Designing a minibinder against a molybdopterin synthase sulfur carrier

The target is the sulfur carrier subunit of molybdopterin synthase from Nocardioides, a small protein that supplies sulfur for molybdenum cofactor synthesis.

Target sequence: MNETEVIRVRYWAAARSAAGVAEETVAVPGPVSLTALREELLARHPDGRLGDVVKVCSVLVGDRPVSSGDPAEVVVRPGETVEFLPPFAGG

Starting binder, 63 residues in three helices: SKGLRAYYEANRPIMPAILELLNNGEPKSKEGEKMVSGYSKEELKELKEFIEELKQELKEEDQ

The two are predicted to dock like this:
């Protein structure tokens, strides 16, 4: 059951291996930056592998690819899904 | 989703080379060989599983 106060996070390939799970949810009080979301995920996975992998991942927020802009300016809203995907073209 | 489909299509040229290496033990072309040479066998297996899973998810979305 999805709640409107959560962000769904999906991990693929190396990101899934680093996280140890295929997906998880993050309860949020409202919109958060992608930077803040990544900090929370890294806190949940303290061995450091996830941090190294997500730095090079291709990222989707909803259906929107995250461009080369500042991740602090990327907003993720409750109810959205963030996906961490292999960076085939430029890792 | 439309985002995953766009990601899949943008990366489509790499995926056959990975499958050729894993299925046949070697790429069929010099371009394919170059594309996969930087990955370990474990990484290629992980990427193959990813490709198969992504294709299945997109197929289910299409109905």
């Amino acid at each position: 059951m999805n709640e409107t106060e959560v962000i769904r996070v999906r991990y693929w390939a190396a990101a899934r291996s680093a996280a140890g799970v295929a997906e998880e949810t993050v309860a949020v009080p409202g919109p958060v930056s992608l930077t803040a979301l990544r900090e929370e995920l890294l806190a949940r996975h303290p061995d450091g592998r996830l941090g190294d992998v997500v730095k090079v991942c291709s990222v989707l927020v909803g259906d929107r690819p995250v461009s080369s802009g500042d991740p602090a300016e990327v907003v993720v809203r409750p109810g959205e899904t963030v996906e961490f995907l292999p960076p085939f073209a430029g890792g | 989703s439309k985002g995953l489909r766009a990601y899949y299509e943008a990366n489509r040229p790499i995926m056959p080379a990975i499958l050729e290496l894993l299925n046949n033990g070697e790429p069929k072309s010099k371009e394919g060989e170059k594309m996969v040479s930087g990955y370990s066998k474990e990484e290629l297996k992980e990427l193959k599983e990813f490709i198969e899973e992504l294709k299945q998810e997109l197929k289910e979305e299409d109905q």

The site on the target combines strand residues, including R10, W12, L60 and L85, with a helix bearing R16 and S17 and loops bearing A13, D63, P86 and F88. All structures and binding effects described here come from computation rather than experiment.

At the start, binder helix 1 hydrogen-bonds to target D63 through the backbone of K2 and G3, sets L4 and Y7 against the strands, and meets target F88 with Y7, N11 and I14. From helix 3, binder L47 and F50 cover the nonpolar surface between target W12 and F88, while binder E46, E53 and E57 pair with target S17, R16 and R10, respectively. This design is the first reference, and any trial that beats the reference replaces it.

1. Changing P to T at position 16 is predicted to improve binding greatly. Neither residue makes a lasting contact with the target, so the interface offers no explanation. The position lies within helix 1, where proline cannot donate a backbone hydrogen bond, and threonine plausibly allows a more regular helix. T16 goes into the new reference.

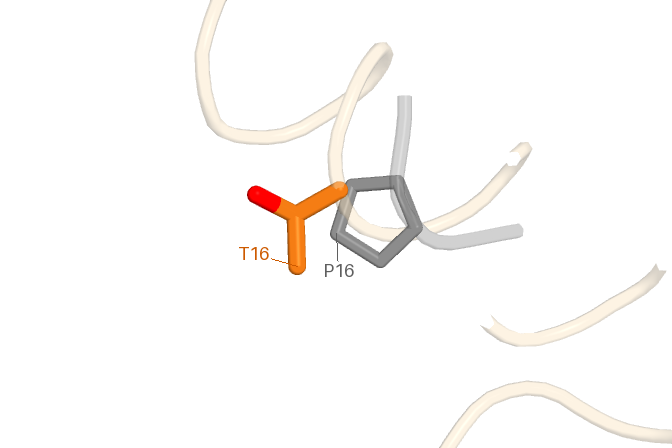
P to T at binder position 16, with the old side chain gray and the new one orange; target residues, blue in close-ups, are too distant to appear. Only one of the repeated predictions is pictured each time, with dashes for its possible hydrogen bonds; some don't hold up in repeat predictions, and the text doesn't count them.

2. Y to F at position 39, L to N at 47 and E to M at 57 together come out behind in the prediction. F39, in a binder loop, settles against target F88, but N47 loses leucine's contact with target P86, and M57 keeps target W12 while giving up the salt bridge to R10. A polar amide on a nonpolar patch is a likely cost, though it is not tested alone. The reference stands.

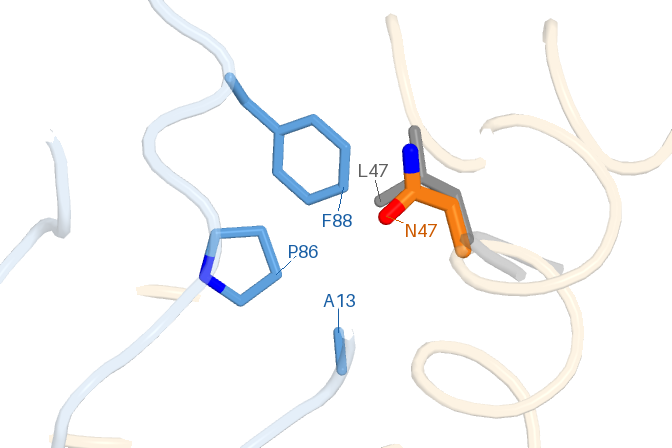
L to N at binder position 47, with target A13, P86 and F88.

3. The combination of Y to R at position 39, L to I at 54 and E to D at 57 is expected to hurt. R39 only grazes target F88. In helix 3, I54 draws back from target W12, and the shorter D57 leaves that ring while retaining the bridge to target R10. Binder L4 and Y7 also lose target E83 and S58, respectively. Thinner packing may be the trouble, and the changes are dropped.

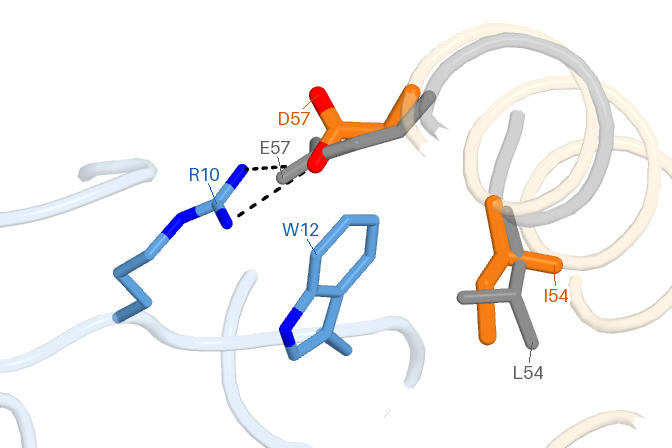
E to D at binder position 57 and L to I at 54, with target R10 and W12.

4. M to L at position 35, F to N at 50 and E to K at 57 are predicted to impair binding severely. L35, in helix 2, merely brushes the target's tail. Binder F50 spans target W12, A13, L85, P86 and F88, whereas N50 reaches only A13, whose backbone it hydrogen-bonds, and R16. K57 brings a positive charge beside target R10, and the binder's backbone bonds to target D63 disappear. Lost aromatic packing and charge repulsion probably both contribute. Nothing is kept.

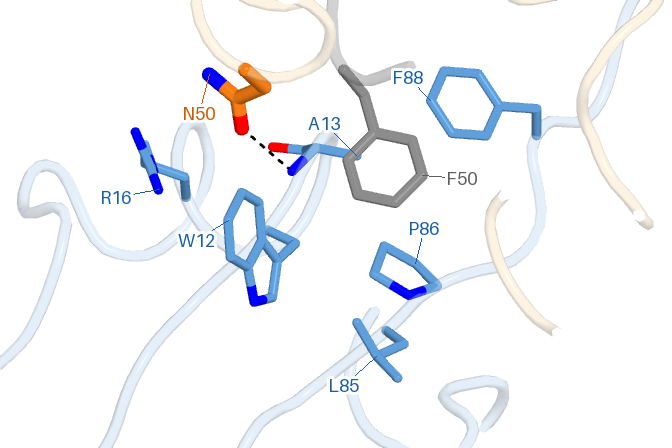
F to N at binder position 50, with target W12, A13, R16, L85, P86 and F88.

5. With I to M at position 14 and L to D at 54, the design comes out far behind in the prediction. In the reference, I14 rests on target F88 and L54 on target W12. The variant cannot be placed reliably, so its contacts are unknown. A carboxylate facing the tryptophan ring is chemically the more suspect change, but both are discarded.

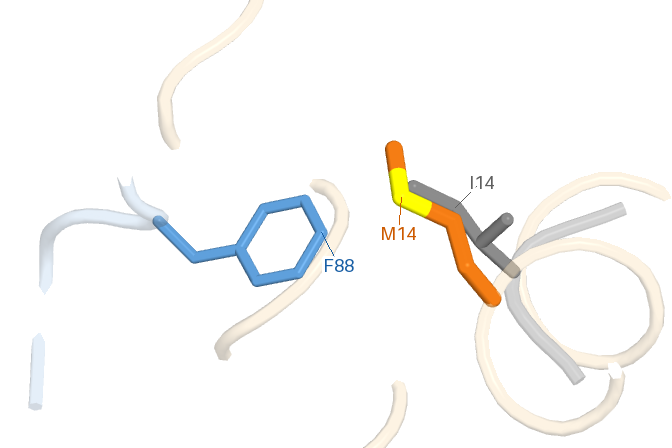
I to M at binder position 14, with target F88 and the old binder superposed on the new pose.

6. E to K at position 26, G to P at 38 and E to I at 57 are expected to help. The first two lie in loops and make no persistent target contact. I57 gives up the salt bridge to target R10 and offers target W12 a wholly nonpolar neighbor, so that bridge appears dispensable. Binder I18 also reaches target F88, although it does so in trials 2 to 4 as well. The credit cannot be divided, and all three changes enter the reference.

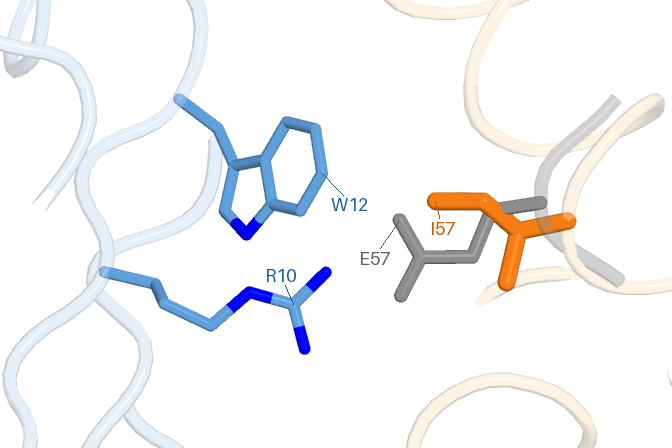
E to I at binder position 57, with target R10 and W12.

7. Changing Y to N at position 7, I to M at 14 and L to Q at 47 is predicted to impair binding sharply. All three original residues touch target F88, and Y7 also hydrogen-bonds to the backbone of target P86. No dependable pose emerges for the variant. Two polar replacements probably spoil the hydrophobic surroundings of that target phenylalanine, and the reference is retained.

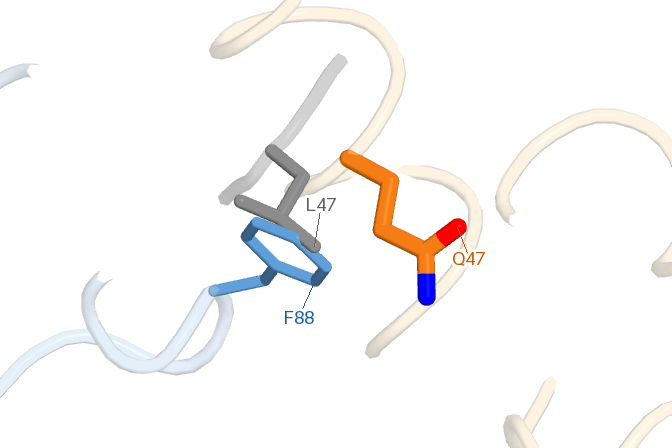
L to Q at binder position 47, with target F88 and the old binder superposed on the new pose.

8. T to D at position 16, G to A at 32 and E to D at 49 leave predicted binding about the same. These positions, one in each helix, stay out of regular contact with the target before and after. Binder I18 slips off target F88, which suggests that this contact is a minor one. The changes are not carried forward.

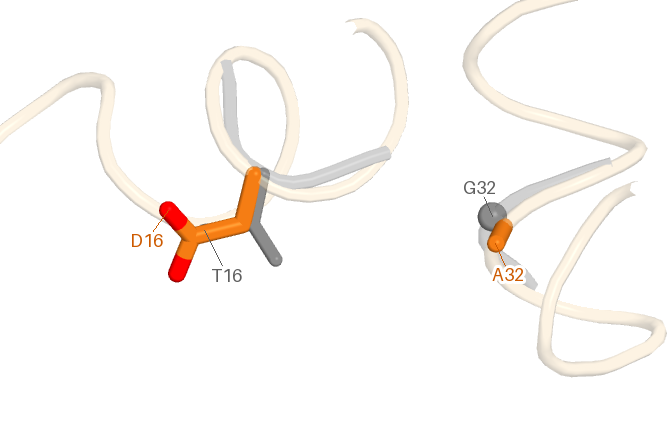
T to D at binder position 16 and G to A at 32, with no target residue near enough to draw.

9. A to K at position 10 and N to E at 24 come out ahead in the prediction. Both are in helix 1, and neither position engages the target steadily in either design, so contacts do not explain the gain. An effect on helix stability or longer-range electrostatics is possible. Both changes join the reference.

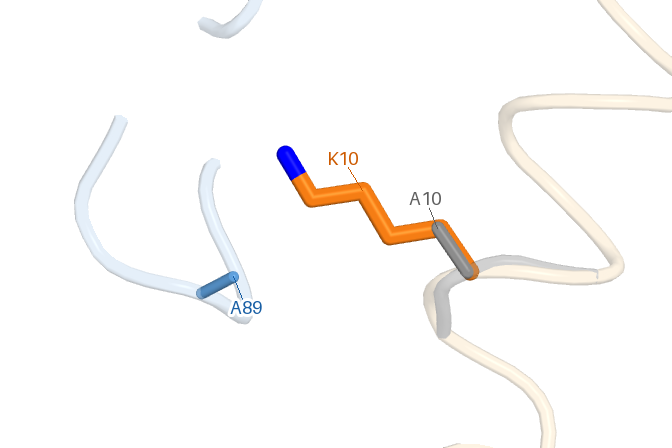
A to K at binder position 10, with target A89.

10. K to H at position 2 with G to R at 3 is expected to hurt badly. R3 lies against target L60, G62 and D63, hydrogen-bonds to the G62 backbone and forms a salt bridge with target E83. However, both binder positions lose their backbone hydrogen bonds to target D63. The new interactions seem a poor exchange for a carboxylate seated at the start of a helix, and the pair is rejected.

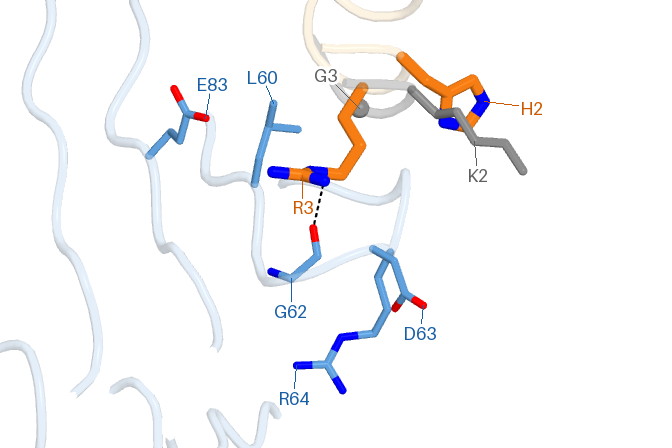
G to R at binder position 3 and K to H at 2, with target L60, G62, D63, R64 and E83.

11. On its own, G to E at position 3 comes out far behind in the prediction. The glutamate meets target D63, R64 and P65, and both backbone bonds to D63 are again lost. Further away, binder L4 leaves target L85 and binder E46 leaves target A13. Glycine probably permits a close approach that a side chain obstructs, here perhaps compounded by charge repulsion. The reference keeps G3.

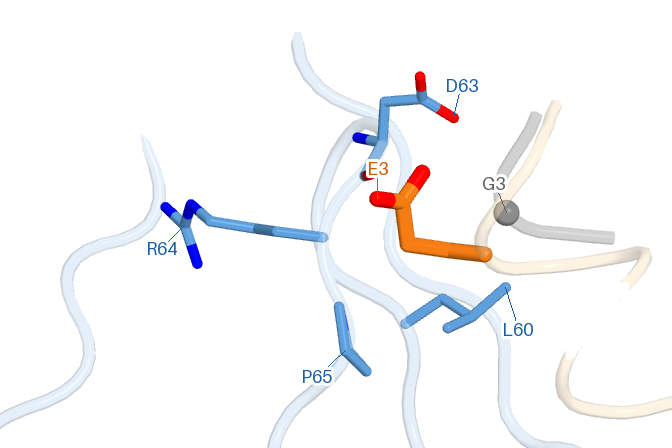
G to E at binder position 3, with target L60, D63, R64 and P65.

12. G to A at position 3, Y to W at 39 and I to F at 57 are predicted to impair binding greatly. A3 keeps its backbone bond to target D63 and presses on L60, D63 and R64. Binder W39 engages target F88, which tyrosine only skims, and F57 touches target R10 as well as W12. Binder L54 gains target W12, while binder I18 loses target F88. The added packing gives no clear reason for the loss; even a methyl may crowd position 3, but the larger rings could also be responsible. None is adopted.

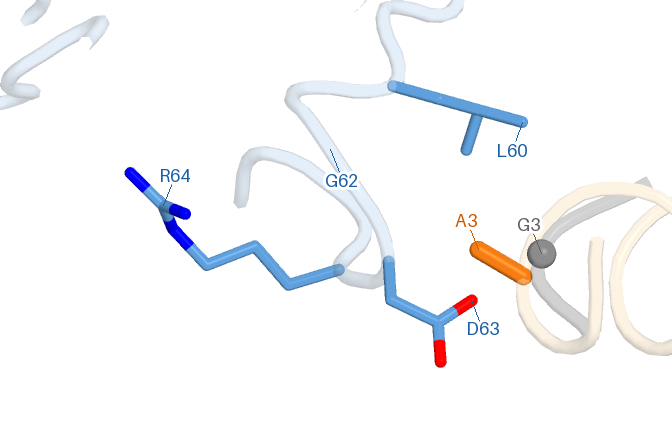
G to A at binder position 3, with target L60, G62, D63 and R64.

13. The single change of G to Y at position 3 is expected to hurt a great deal. Like glutamate, tyrosine lies along target D63, R64 and P65 and costs the backbone bonds from binder positions 2 and 3. Because tyrosine is neutral, crowding fits the variants at this position better than charge does. Glycine stays.

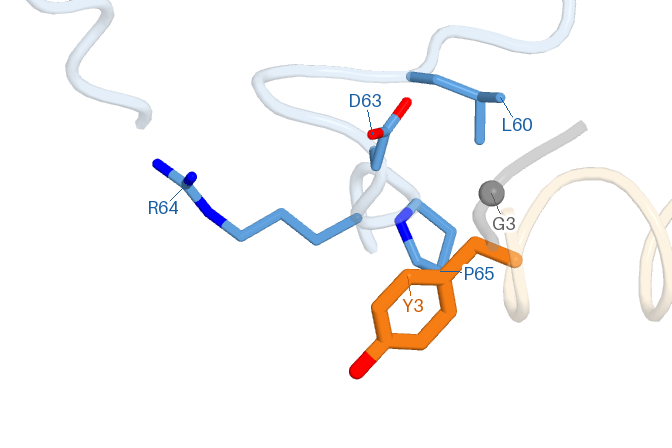
G to Y at binder position 3, with target L60, D63, R64 and P65.

14. A design with E to F at position 46 and L to Y at 47 comes out far behind in the prediction. F46 keeps target A13 and adds A14, but cannot make glutamate's hydrogen bond to target S17. Y47 touches target P86 and F88, just as leucine does. The missing hydrogen bond, the bulk of two adjacent rings on helix 3, or both may be responsible. The reference is unchanged.

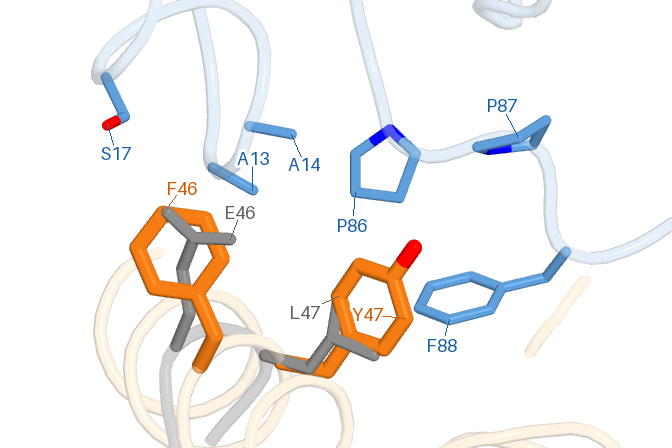
E to F at binder position 46 and L to Y at 47, with target A13, A14, S17, P86, P87 and F88.

15. Y to A at position 7 and I to V at 57 are predicted to impair binding severely. Alanine removes the side chain that covers target S58, L85 and F88 and bonds to the P86 backbone, while valine trims the one beside target W12. The variant's placement is too uncertain to read contacts from. As in trial 7, losing binder Y7 is a plausible cause, though neither trial isolates it. Both changes are set aside.

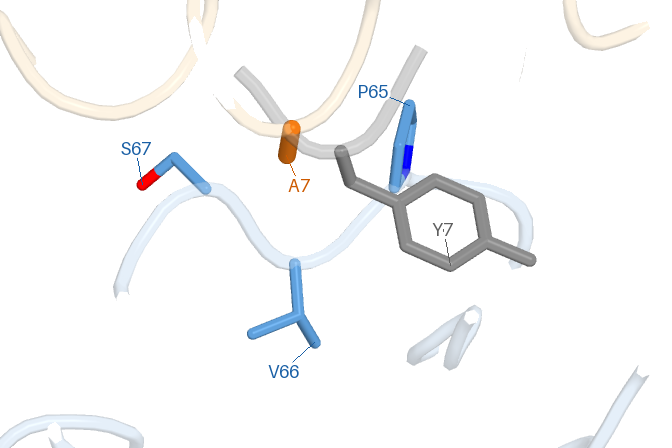
Y to A at binder position 7, with target P65, V66 and S67 and the old binder superposed on the new pose.

16. Together, M to F at position 15, K to E at 45 and E to F at 46 are expected to hurt. F15 rests on target F88 as methionine does, although binder I18 loses that contact, and position 45 has no stable target partner either way. F46 again trades the hydrogen bond to target S17 for contact with A14. That shared loss suggests a role for the glutamate, and the reference remains as it is.

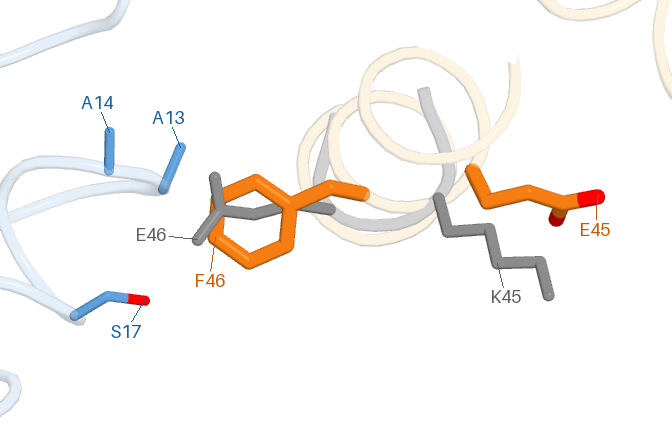
E to F at binder position 46 and K to E at 45, with target A13, A14 and S17.

17. S to H at position 1 comes out far behind in the prediction. Serine, just ahead of helix 1, hydrogen-bonds to target D63, whereas histidine makes only glancing contact with target R10, D63 and E83. The small hydroxyl apparently fits a geometry that the larger ring cannot match, and S1 is retained.

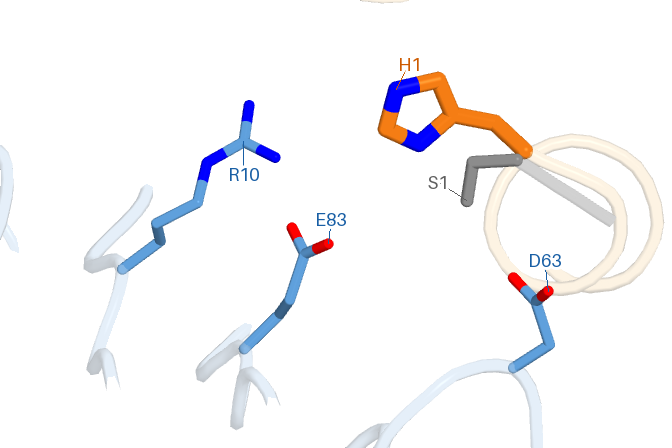
S to H at binder position 1, with target R10, D63 and E83.

The best design is the reference established in trial 9. It carries A to K at position 10, P to T at 16, N to E at 24, E to K at 26, G to P at 38 and E to I at 57. It is predicted to bind far better than the starting design, with a confidently modelled interface.

Final sequence: SKGLRAYYEKNRPIMTAILELLNEGKPKSKEGEKMVSPYSKEELKELKEFIEELKQILKEEDQ

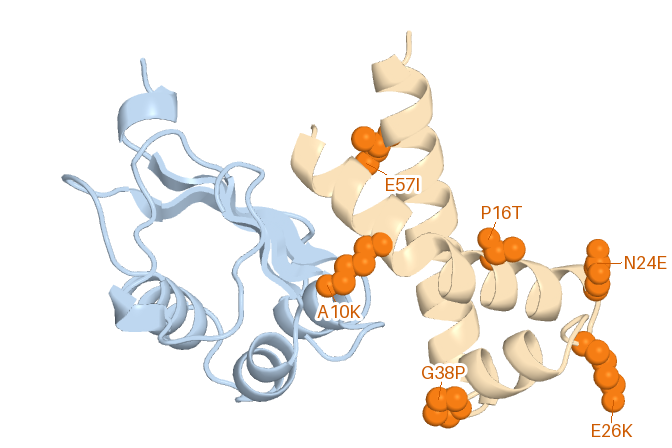
The final complex, with the target pale blue, the binder pale orange and the side chains that differ from the start shown as orange spheres.

The predictions favor a binder whose N-terminus sits tightly against target D63, with serine at position 1, backbone hydrogen bonds from positions 2 and 3, and glycine at 3. Single changes at 1 and 3 make this the firmest lesson. They also favor a hydrophobic center: binder L4 on target L60 and L85, Y7 on target L85 and F88 with its bond to P86, and L47 and F50 across target P86 and its surroundings. Binder N11, I14, M15 and I18 complete the enclosure of target F88. At the rim, binder E46 and E53 provide acidic partners for target S17 and R16, while isoleucine at 57 is accommodated beside target W12 without a salt bridge. Support for these central and rim positions comes from modelled contacts and combined changes, so it is less certain.

The predictions argue against bulk at binder positions 1 and 3, polar replacements at 47, 50 and 54, a small residue at 7 and phenylalanine at 46. Additional contacts alone are a poor guide. Most of the retained changes lie outside the interface, so the binder's own fold deserves attention too, particularly a proline within a helix that carries binding residues.